# A minibinder against a HicB-like antitoxin

An aromatic tyrosine stood on a strand at one side of the binding site, a short way from a helix that mixed acidic and hydrophobic side chains. Both belonged to the target, a HicB-like antitoxin domain-containing protein from Coriobacteriales.

Target sequence: MRCTHPAIFEKNELGGYSIHFPDLPECYTDGDSFEDVIEMASEAMELVVESYVDNGRPLPLPSLDCNPPEGKRLVYITSICAASGTA

The starting design, a 91-residue minibinder, met this surface with its first and third helices.

Starting sequence: HKEKGKKGEEEEEDERELAEVRKFLRKFLDILGDILRKGKYDSDGLERMWDYVSSEVDSYYKKVRSPKIRKRIKRAYKIFGSFVRHVRKKR

Folding the sequences together gives this model.
Amino acid sequence: MRCTHPAIFEKNELGGYSIHFPDLPECYTDGDSFEDVIEMASEAMELVVESYVDNGRPLPLPSLDCNPPEGKRLVYITSICAASGTA
Amino acid sequence: HKEKGKKGEEEEEDERELAEVRKFLRKFLDILGDILRKGKYDSDGLERMWDYVSSEVDSYYKKVRSPKIRKRIKRAYKIFGSFVRHVRKKR
């Protein structure tokens, strides 16, 4: 199954990039390039979603109408996620 | 117990190690999420957990010989480290 969630993309203090997920507070990645950080974000989201499933925690629904803080960007990250209560 | 192709047995063993690393990390991810949900940090507890996780993942990593699987373990470790840094910044 594919899961898609909004994420907030920004340039970090180390000259690289970081992404965090409003719907998945523990899920965070950084990397040296845009494509690297996007790829890492997909894998990170997969790991977090799998943890929710492992622990019987309901998966958050993707937020709609996210507005990124000034100077940051909204991206949508998709990964292959474990089948959950999404029917 | 069987004498099969050396690479085949190493790859199967390495795949099992990767699976164990990911399972191990998923357990501690729930702890990180709980810290964020409660809004209270035991920073010493967080750092002790990170030290333990780092040590255990390193132990798994050292057993693995396949470059492909070693790369996968490093990636999972880096991702989890990012989660810890993120939790640390939150409070």

All structures and changes in binding described here were predicted by computation, and none was confirmed by measurement. Each variant was made from the current lead, initially the starting design, and compared with it. Substitutions always refer to the binder.

## The target's acidic helix and strand edge

The first variant changed arginine 26 to lysine in helix 1. The arginine had formed salt bridges with the target's Glu50 and Asp54 and a backbone hydrogen bond with its Ser51. This variant was predicted to be about as good a binder as the current lead, and was not kept. Lysine preserved those bonds, suggesting that either long, positive side chain could serve here.

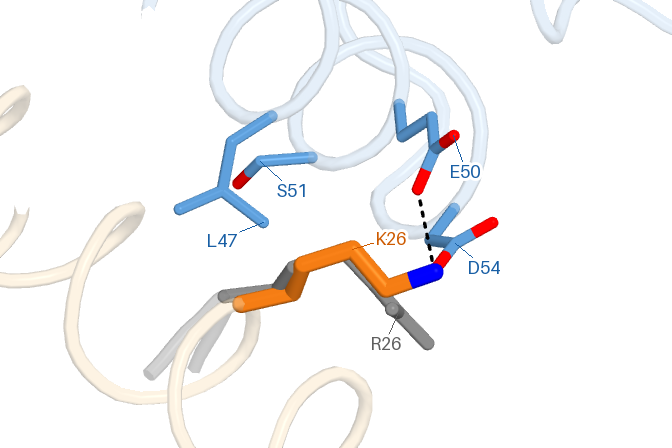
Arginine 26 to lysine, with the old side chain in gray, the new one in orange and the target's Leu47, Glu50, Ser51 and Asp54 in blue. Dashes in these pictures mark polar contacts in a single prediction; some don't hold up in repeat predictions, and the text doesn't count them.

In helix 3, arginine 85 to proline replaced a salt-bridge partner of the target's Asp30. Carrying it, the binder was expected to be weaker than the current lead, which stayed. Proline made no lasting target contact. The lost charge pair may have mattered, as may proline's inability to donate a helical hydrogen bond.

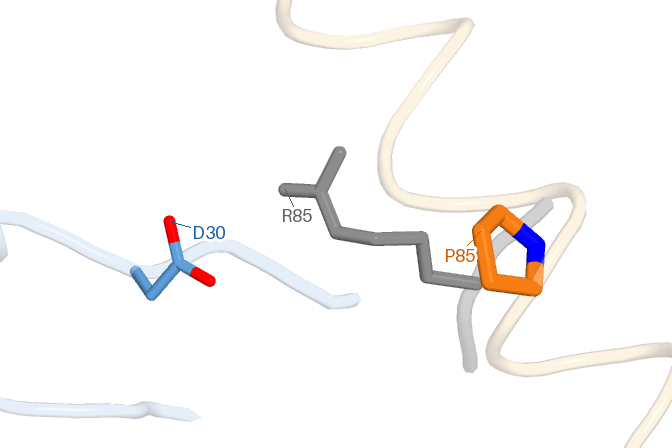
Arginine 85 to proline, shown with the target's Asp30.

Further along, lysine 89 to proline altered a residue that only grazed the target's Tyr28. With this substitution, the modelled binder held the target about as firmly, and the lead was unchanged. Proline stayed clear of the target. So near the chain's end, there was probably little contact or helix to lose.

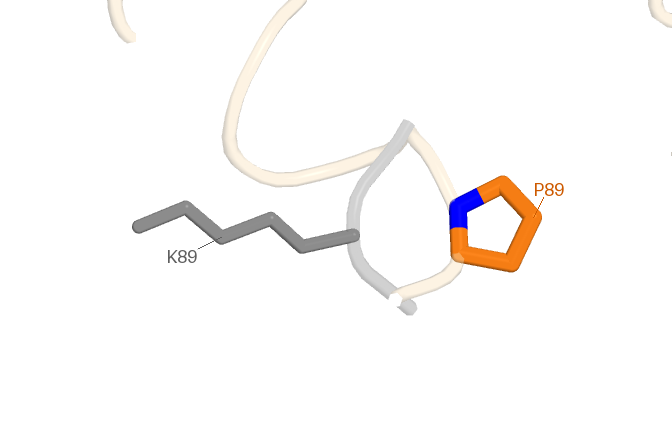
Lysine 89 to proline, with the old binder laid onto the new pose and no target residue close enough to draw.

## Around the target's Tyr28 and neighboring loop

Phenylalanine 83 to methionine changed a side chain nestled among the target's Cys27, Tyr28, Ala44 and Val48. Relative to the current lead, this variant was predicted to bind better, and it took over. Methionine touched the same residues except Tyr28. Elsewhere, the binder's Arg22, Asp34 and Arg37 gained salt bridges to the target's Glu43, Arg57 and Glu26, respectively. A flexible hydrophobic chain may have let the binder settle more comfortably than a rigid ring did.

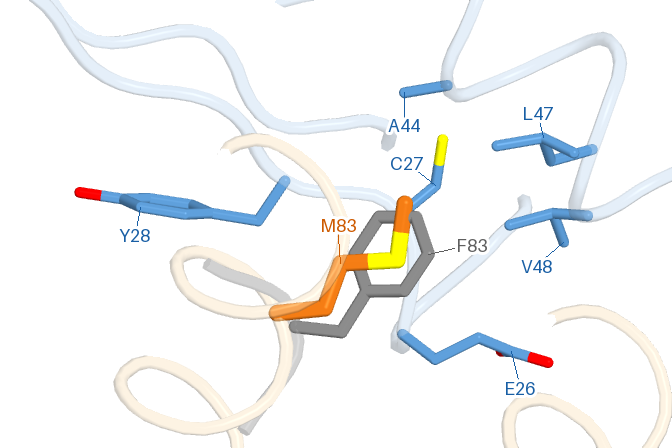
Phenylalanine 83 to methionine, among the target's Cys27, Tyr28, Ala44, Leu47 and Val48.

The next variant combined arginine 22 to tyrosine, arginine 37 to phenylalanine and arginine 85 to valine. Arg22 had paired with the target's Glu43, Glu46 and Glu50, Arg37 with its Glu26 and Tyr52, and Arg85 with its Asp30. The combination was a predicted loss for binding and was dropped. Tyr22 hydrogen-bonded to the target's Glu43, Phe37 lay against its Pro25, Glu26 and Arg57, and Val85 lost touch. The missing salt bridges were a plausible cause, though no single substitution could be blamed.

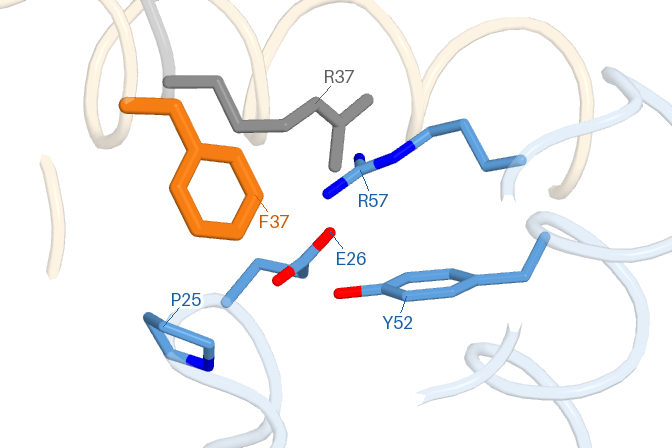
Arginine 37 to phenylalanine, near the target's Pro25, Glu26, Tyr52 and Arg57.

Histidine 86 to tryptophan enlarged a ring that rested on the target's Tyr28 and hydrogen-bonded to the backbone of its Pro25. In the predictions, this variant was a better binder than the current lead and replaced it. Tryptophan kept both interactions and also reached the target's His20 and Glu26, while the binder's Met83 now met Tyr28. The indole probably helped by covering more surface while still offering a hydrogen-bond donor.

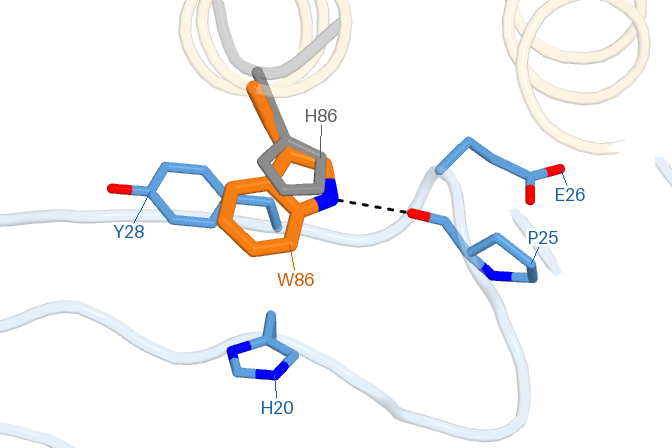
Histidine 86 to tryptophan, beside the target's His20, Pro25, Glu26 and Tyr28.

## Along the target's helix

Aspartate 30 to alanine, in the binder's first helix, removed a side chain that leaned on the target's Asn55 and paired with its Arg57. Carrying alanine, the binder was expected to be little different from the current lead, which was retained. Ala30 only brushed the target. The salt bridge may have been worth little, as is common where water competes for both charges.

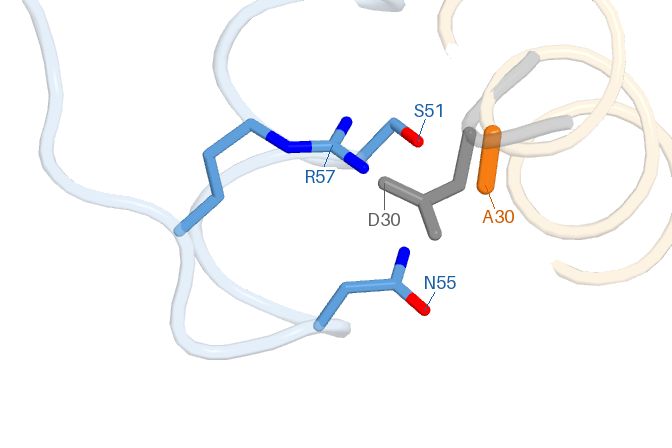
Aspartate 30 to alanine, near the target's Ser51, Asn55 and Arg57.

Leucine 29 to glutamate, leucine 36 to isoleucine and alanine 76 to leucine came together. Leu29 had touched the target's Leu47 and Val48, Leu36 its Pro25 and Glu26, and Ala76, faintly, its Glu43. With these substitutions, the binder was computed to hold the target about as firmly, and they were not adopted. Glu29 hydrogen-bonded to the target's Ser51 but sat near the like charge of its Glu26. Ile36 kept the old contacts, Leu76 made no persistent ones, and the binder's Leu25 moved against the target's Leu47. Gains and losses may have cancelled.

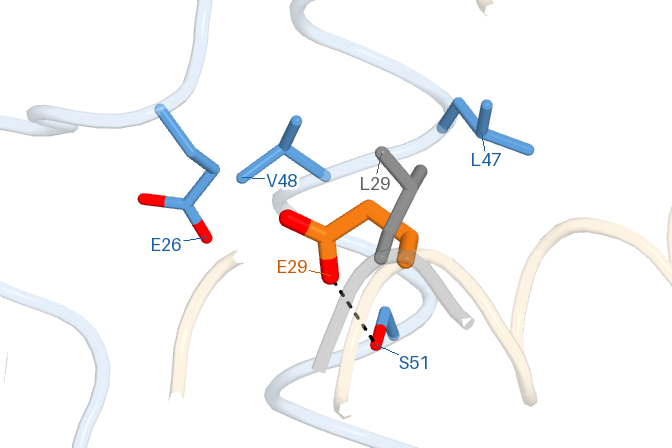
Leucine 29 to glutamate, with the target's Glu26, Leu47, Val48 and Ser51.

Another variant joined arginine 22 to alanine, arginine 26 to leucine and arginine 75 to isoleucine. Between them, these arginines had formed salt bridges with the target's Glu39, Glu43, Glu46, Glu50 and Asp54. Relative to the current lead, it was predicted to bind far worse and was discarded. Ala22 fell out of contact, while Leu26 and Ile75 still touched the target's helix but could not pair with its acids. The binder's Lys71 and Arg72 picked up salt bridges, apparently too little to offset the combined loss.

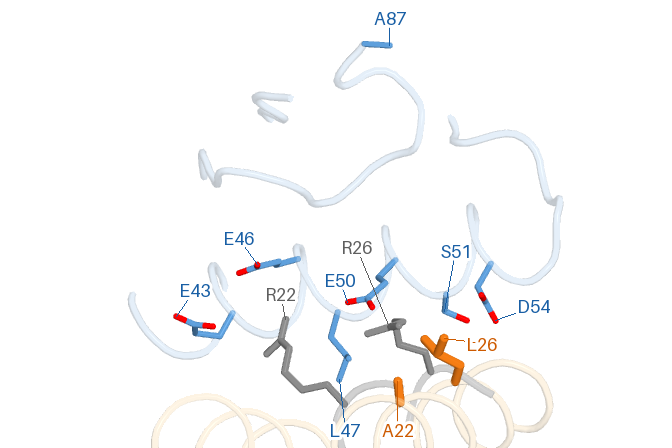
Arginine 26 to leucine and arginine 22 to alanine, facing the target's Glu43, Glu46, Leu47, Glu50, Ser51 and Asp54.

## The face of binder helix 3

Methionine 83 to glutamate put a charge where the side chain had lain among the target's Glu26, Cys27, Tyr28, Ala44 and Val48. This was a large predicted loss for binding, so methionine stayed. Glutamate touched only Tyr28. Unlike phenylalanine or methionine, a carboxylate is costly to strip of water, which probably kept it out of this largely nonpolar patch.

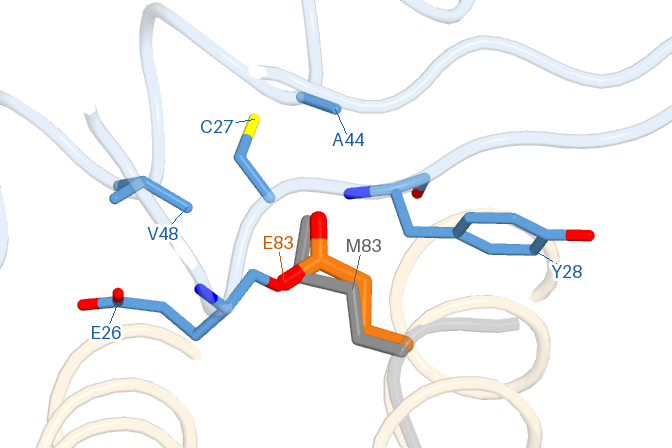
Methionine 83 to glutamate, with the target's Glu26, Cys27, Tyr28, Ala44 and Val48.

Arginine 75 to phenylalanine replaced a residue that bridged the target's Glu39 and Glu43. The variant was modelled as a worse binder than the current lead and was set aside. The ring lay against the target's Glu39 and Met40, but nonpolar contact seemed a poor exchange for salt bridges, consistent with the earlier variant containing isoleucine here.

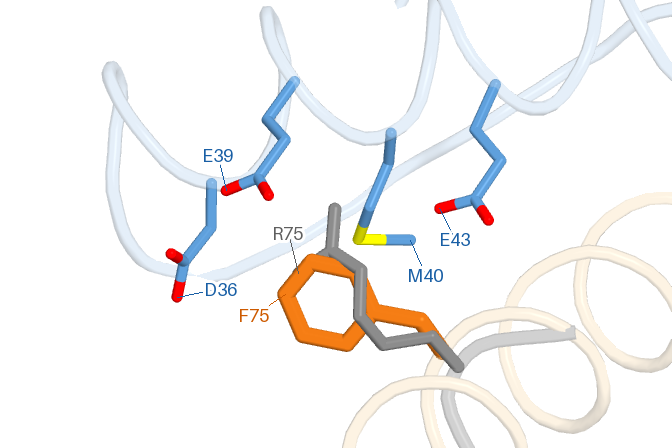
Arginine 75 to phenylalanine, near the target's Asp36, Glu39, Met40 and Glu43.

Phenylalanine 28 to histidine, serine 82 to aspartate and lysine 89 to arginine were introduced together. Only Ser82 had made regular contact, touching the target's Tyr28 and hydrogen-bonding to its Asp30. Carrying all three, the binder was expected to be stronger, and it became the current lead. Asp82 hydrogen-bonded to the target's Thr29 and to the backbone of its Asp30, despite the nearby like charge. The binder's Lys78 also gained a salt bridge and a hydrogen bond to that aspartate. His28 stayed away from the target, and Arg89 skimmed its Tyr28. The polar network was a plausible explanation, but no substitution was tested alone.

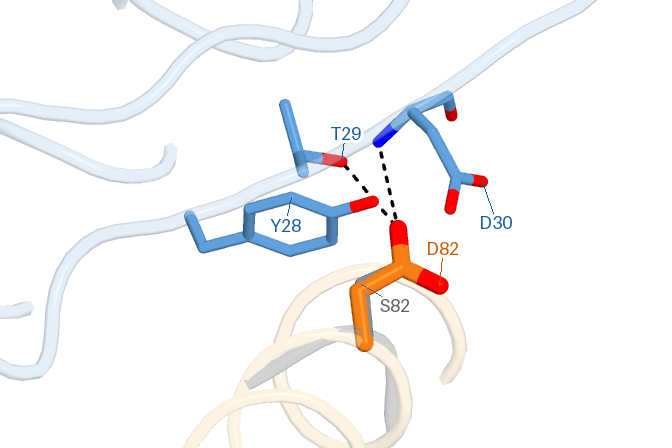
Serine 82 to aspartate, beside the target's Tyr28, Thr29 and Asp30.

Lysine 78 to leucine changed the residue that now bonded to the target's Asp30 and rested on its Met40. With leucine, the modelled binder held the target less firmly, so lysine remained. Leucine made no sustained contact, probably because it lacked both the reach and the charged tip that the strand's aspartate called for.

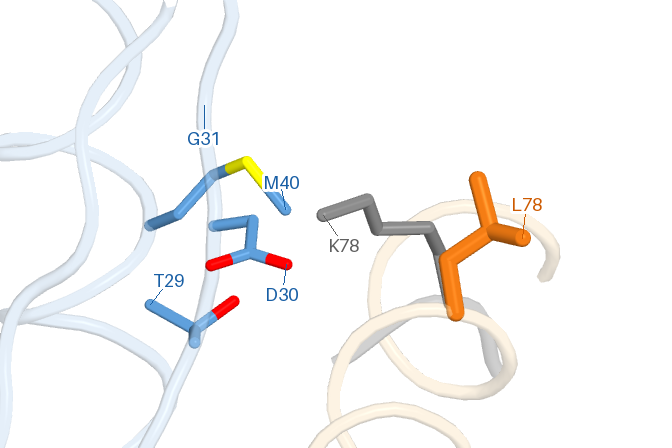
Lysine 78 to leucine, with the target's Thr29, Asp30, Gly31 and Met40.

Tryptophan 86 to histidine restored the original residue where the indole had touched the target's His20, Pro25, Glu26 and Tyr28. Relative to the current lead, it was predicted to bind about the same, and tryptophan was retained. Histidine lost His20 but kept the other contacts, including the backbone hydrogen bond. Tryptophan's earlier advantage may have depended on the surrounding sequence; the contacts did not settle this.

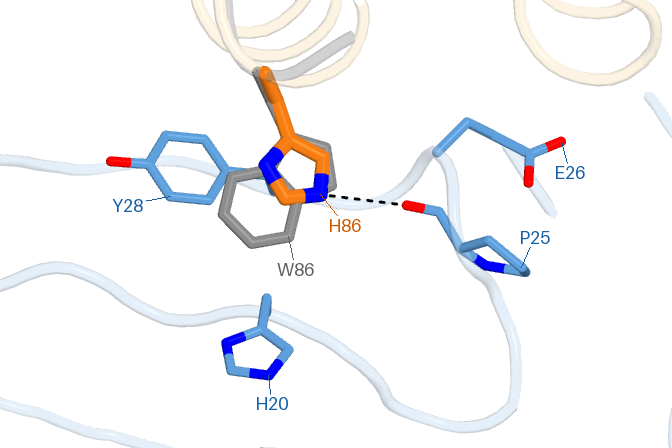
Tryptophan 86 to histidine, beside the target's His20, Pro25, Glu26 and Tyr28.

## The face of binder helix 1

Aspartate 30 to alanine was tried again, with the binder's aspartate still contacting the target's Asn55 and Arg57. The substitution was computed to be roughly binding-neutral and was not kept. Alanine once more made only glancing contact, strengthening the inference that this salt bridge was dispensable.

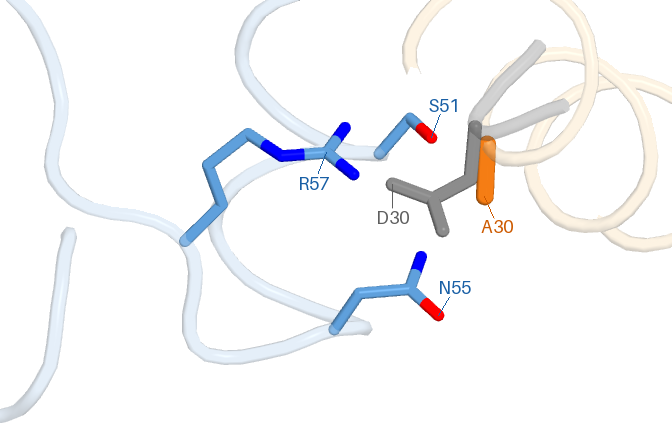
Aspartate 30 to alanine, shown with the target's Ser51, Asn55 and Arg57.

Leucine 36 to alanine shortened a side chain lying against the target's Pro25 and Glu26. This variant was predicted to be about as good a binder as the current lead, which stood. Alanine still touched both residues, so the loop apparently needed little bulk here.

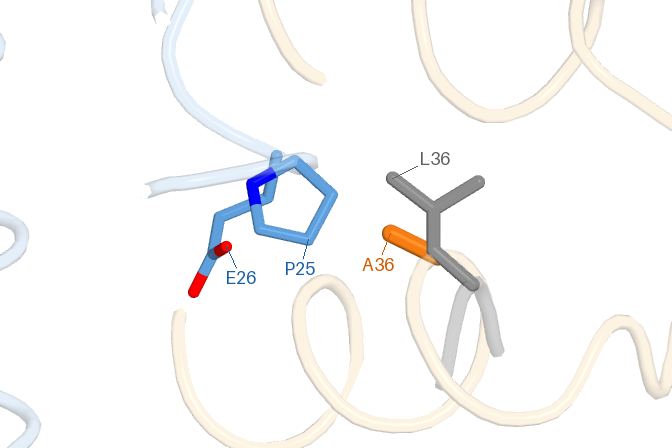
Leucine 36 to alanine, against the target's Pro25 and Glu26.

Leucine 18 to tyrosine altered a position with no regular target contact. Carrying tyrosine, the binder was expected to be much like the current lead, and leucine stayed. The new ring also missed the target, which probably explained the result, although the binder's Arg22 lost its salt bridge to the target's Glu43.

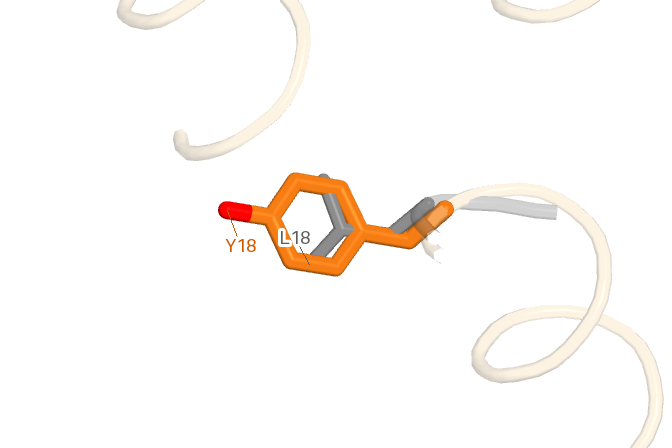
Leucine 18 to tyrosine, with no target residue near enough to draw.

Arginine 26 to asparagine replaced the partner of the target's Glu50 and Asp54, which also touched its Leu47 and Ser51. With asparagine, the binder was predicted to hold the target less firmly, and the variant was dropped. Asn26 hydrogen-bonded to Asp54 and the backbone of Glu50, but the salt bridges were gone. Since lysine had been tolerated, positive charge on a long chain seemed to be what counted.

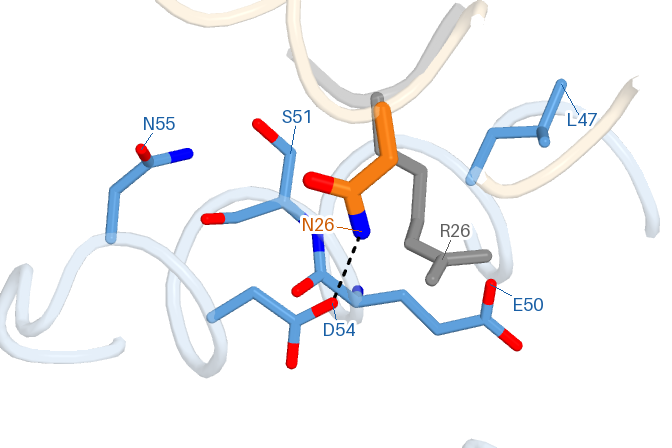
Arginine 26 to asparagine, with the target's Leu47, Glu50, Ser51, Asp54 and Asn55.

## The interface as a whole

The best design carried phenylalanine 28 to histidine, serine 82 to aspartate, phenylalanine 83 to methionine, histidine 86 to tryptophan and lysine 89 to arginine. It was predicted to bind far better than the starting design, with a confidently modelled interface.

Final sequence: HKEKGKKGEEEEEDERELAEVRKFLRKHLDILGDILRKGKYDSDGLERMWDYVSSEVDSYYKKVRSPKIRKRIKRAYKIFGDMVRWVRRKR

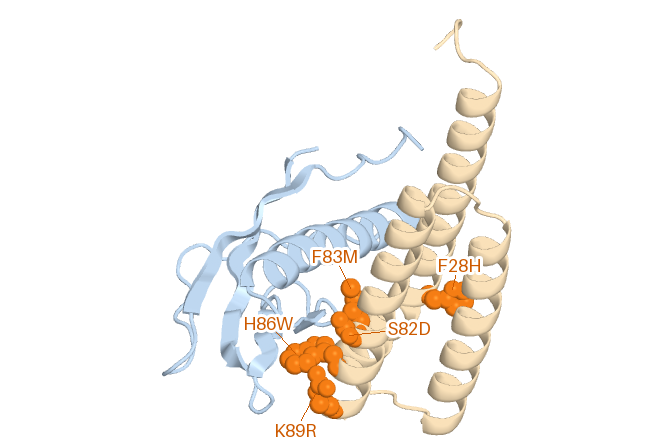
The final complex, with the target in pale blue, the binder in pale orange and side chains that differ from the start as orange spheres.

The predictions favored a hydrophobic center bordered by positive charge. At binder position 83, flexible methionine best suited the patch around the target's Cys27, Ala44 and Val48, with the untested Ile79 alongside. Position 26 called for arginine or lysine opposite the target's Glu50 and Asp54, and position 75 for arginine opposite its Glu39 and Glu43. The binder's Arg22 and Arg37 also paired with acids, but were changed only in combinations.

Along the target's strand, the models favored Lys78 reaching its Asp30, and accommodated Asp82 as a hydrogen-bond acceptor. Position 86 suited a ring able to bond to the target's Pro25 backbone, whether tryptophan or histidine. Binder positions 18, 30, 36 and 89 tolerated the changes tried. The predictions argued against a negative charge at 83, proline at 85, and neutral replacements for the basic residues at 26, 75 and 78.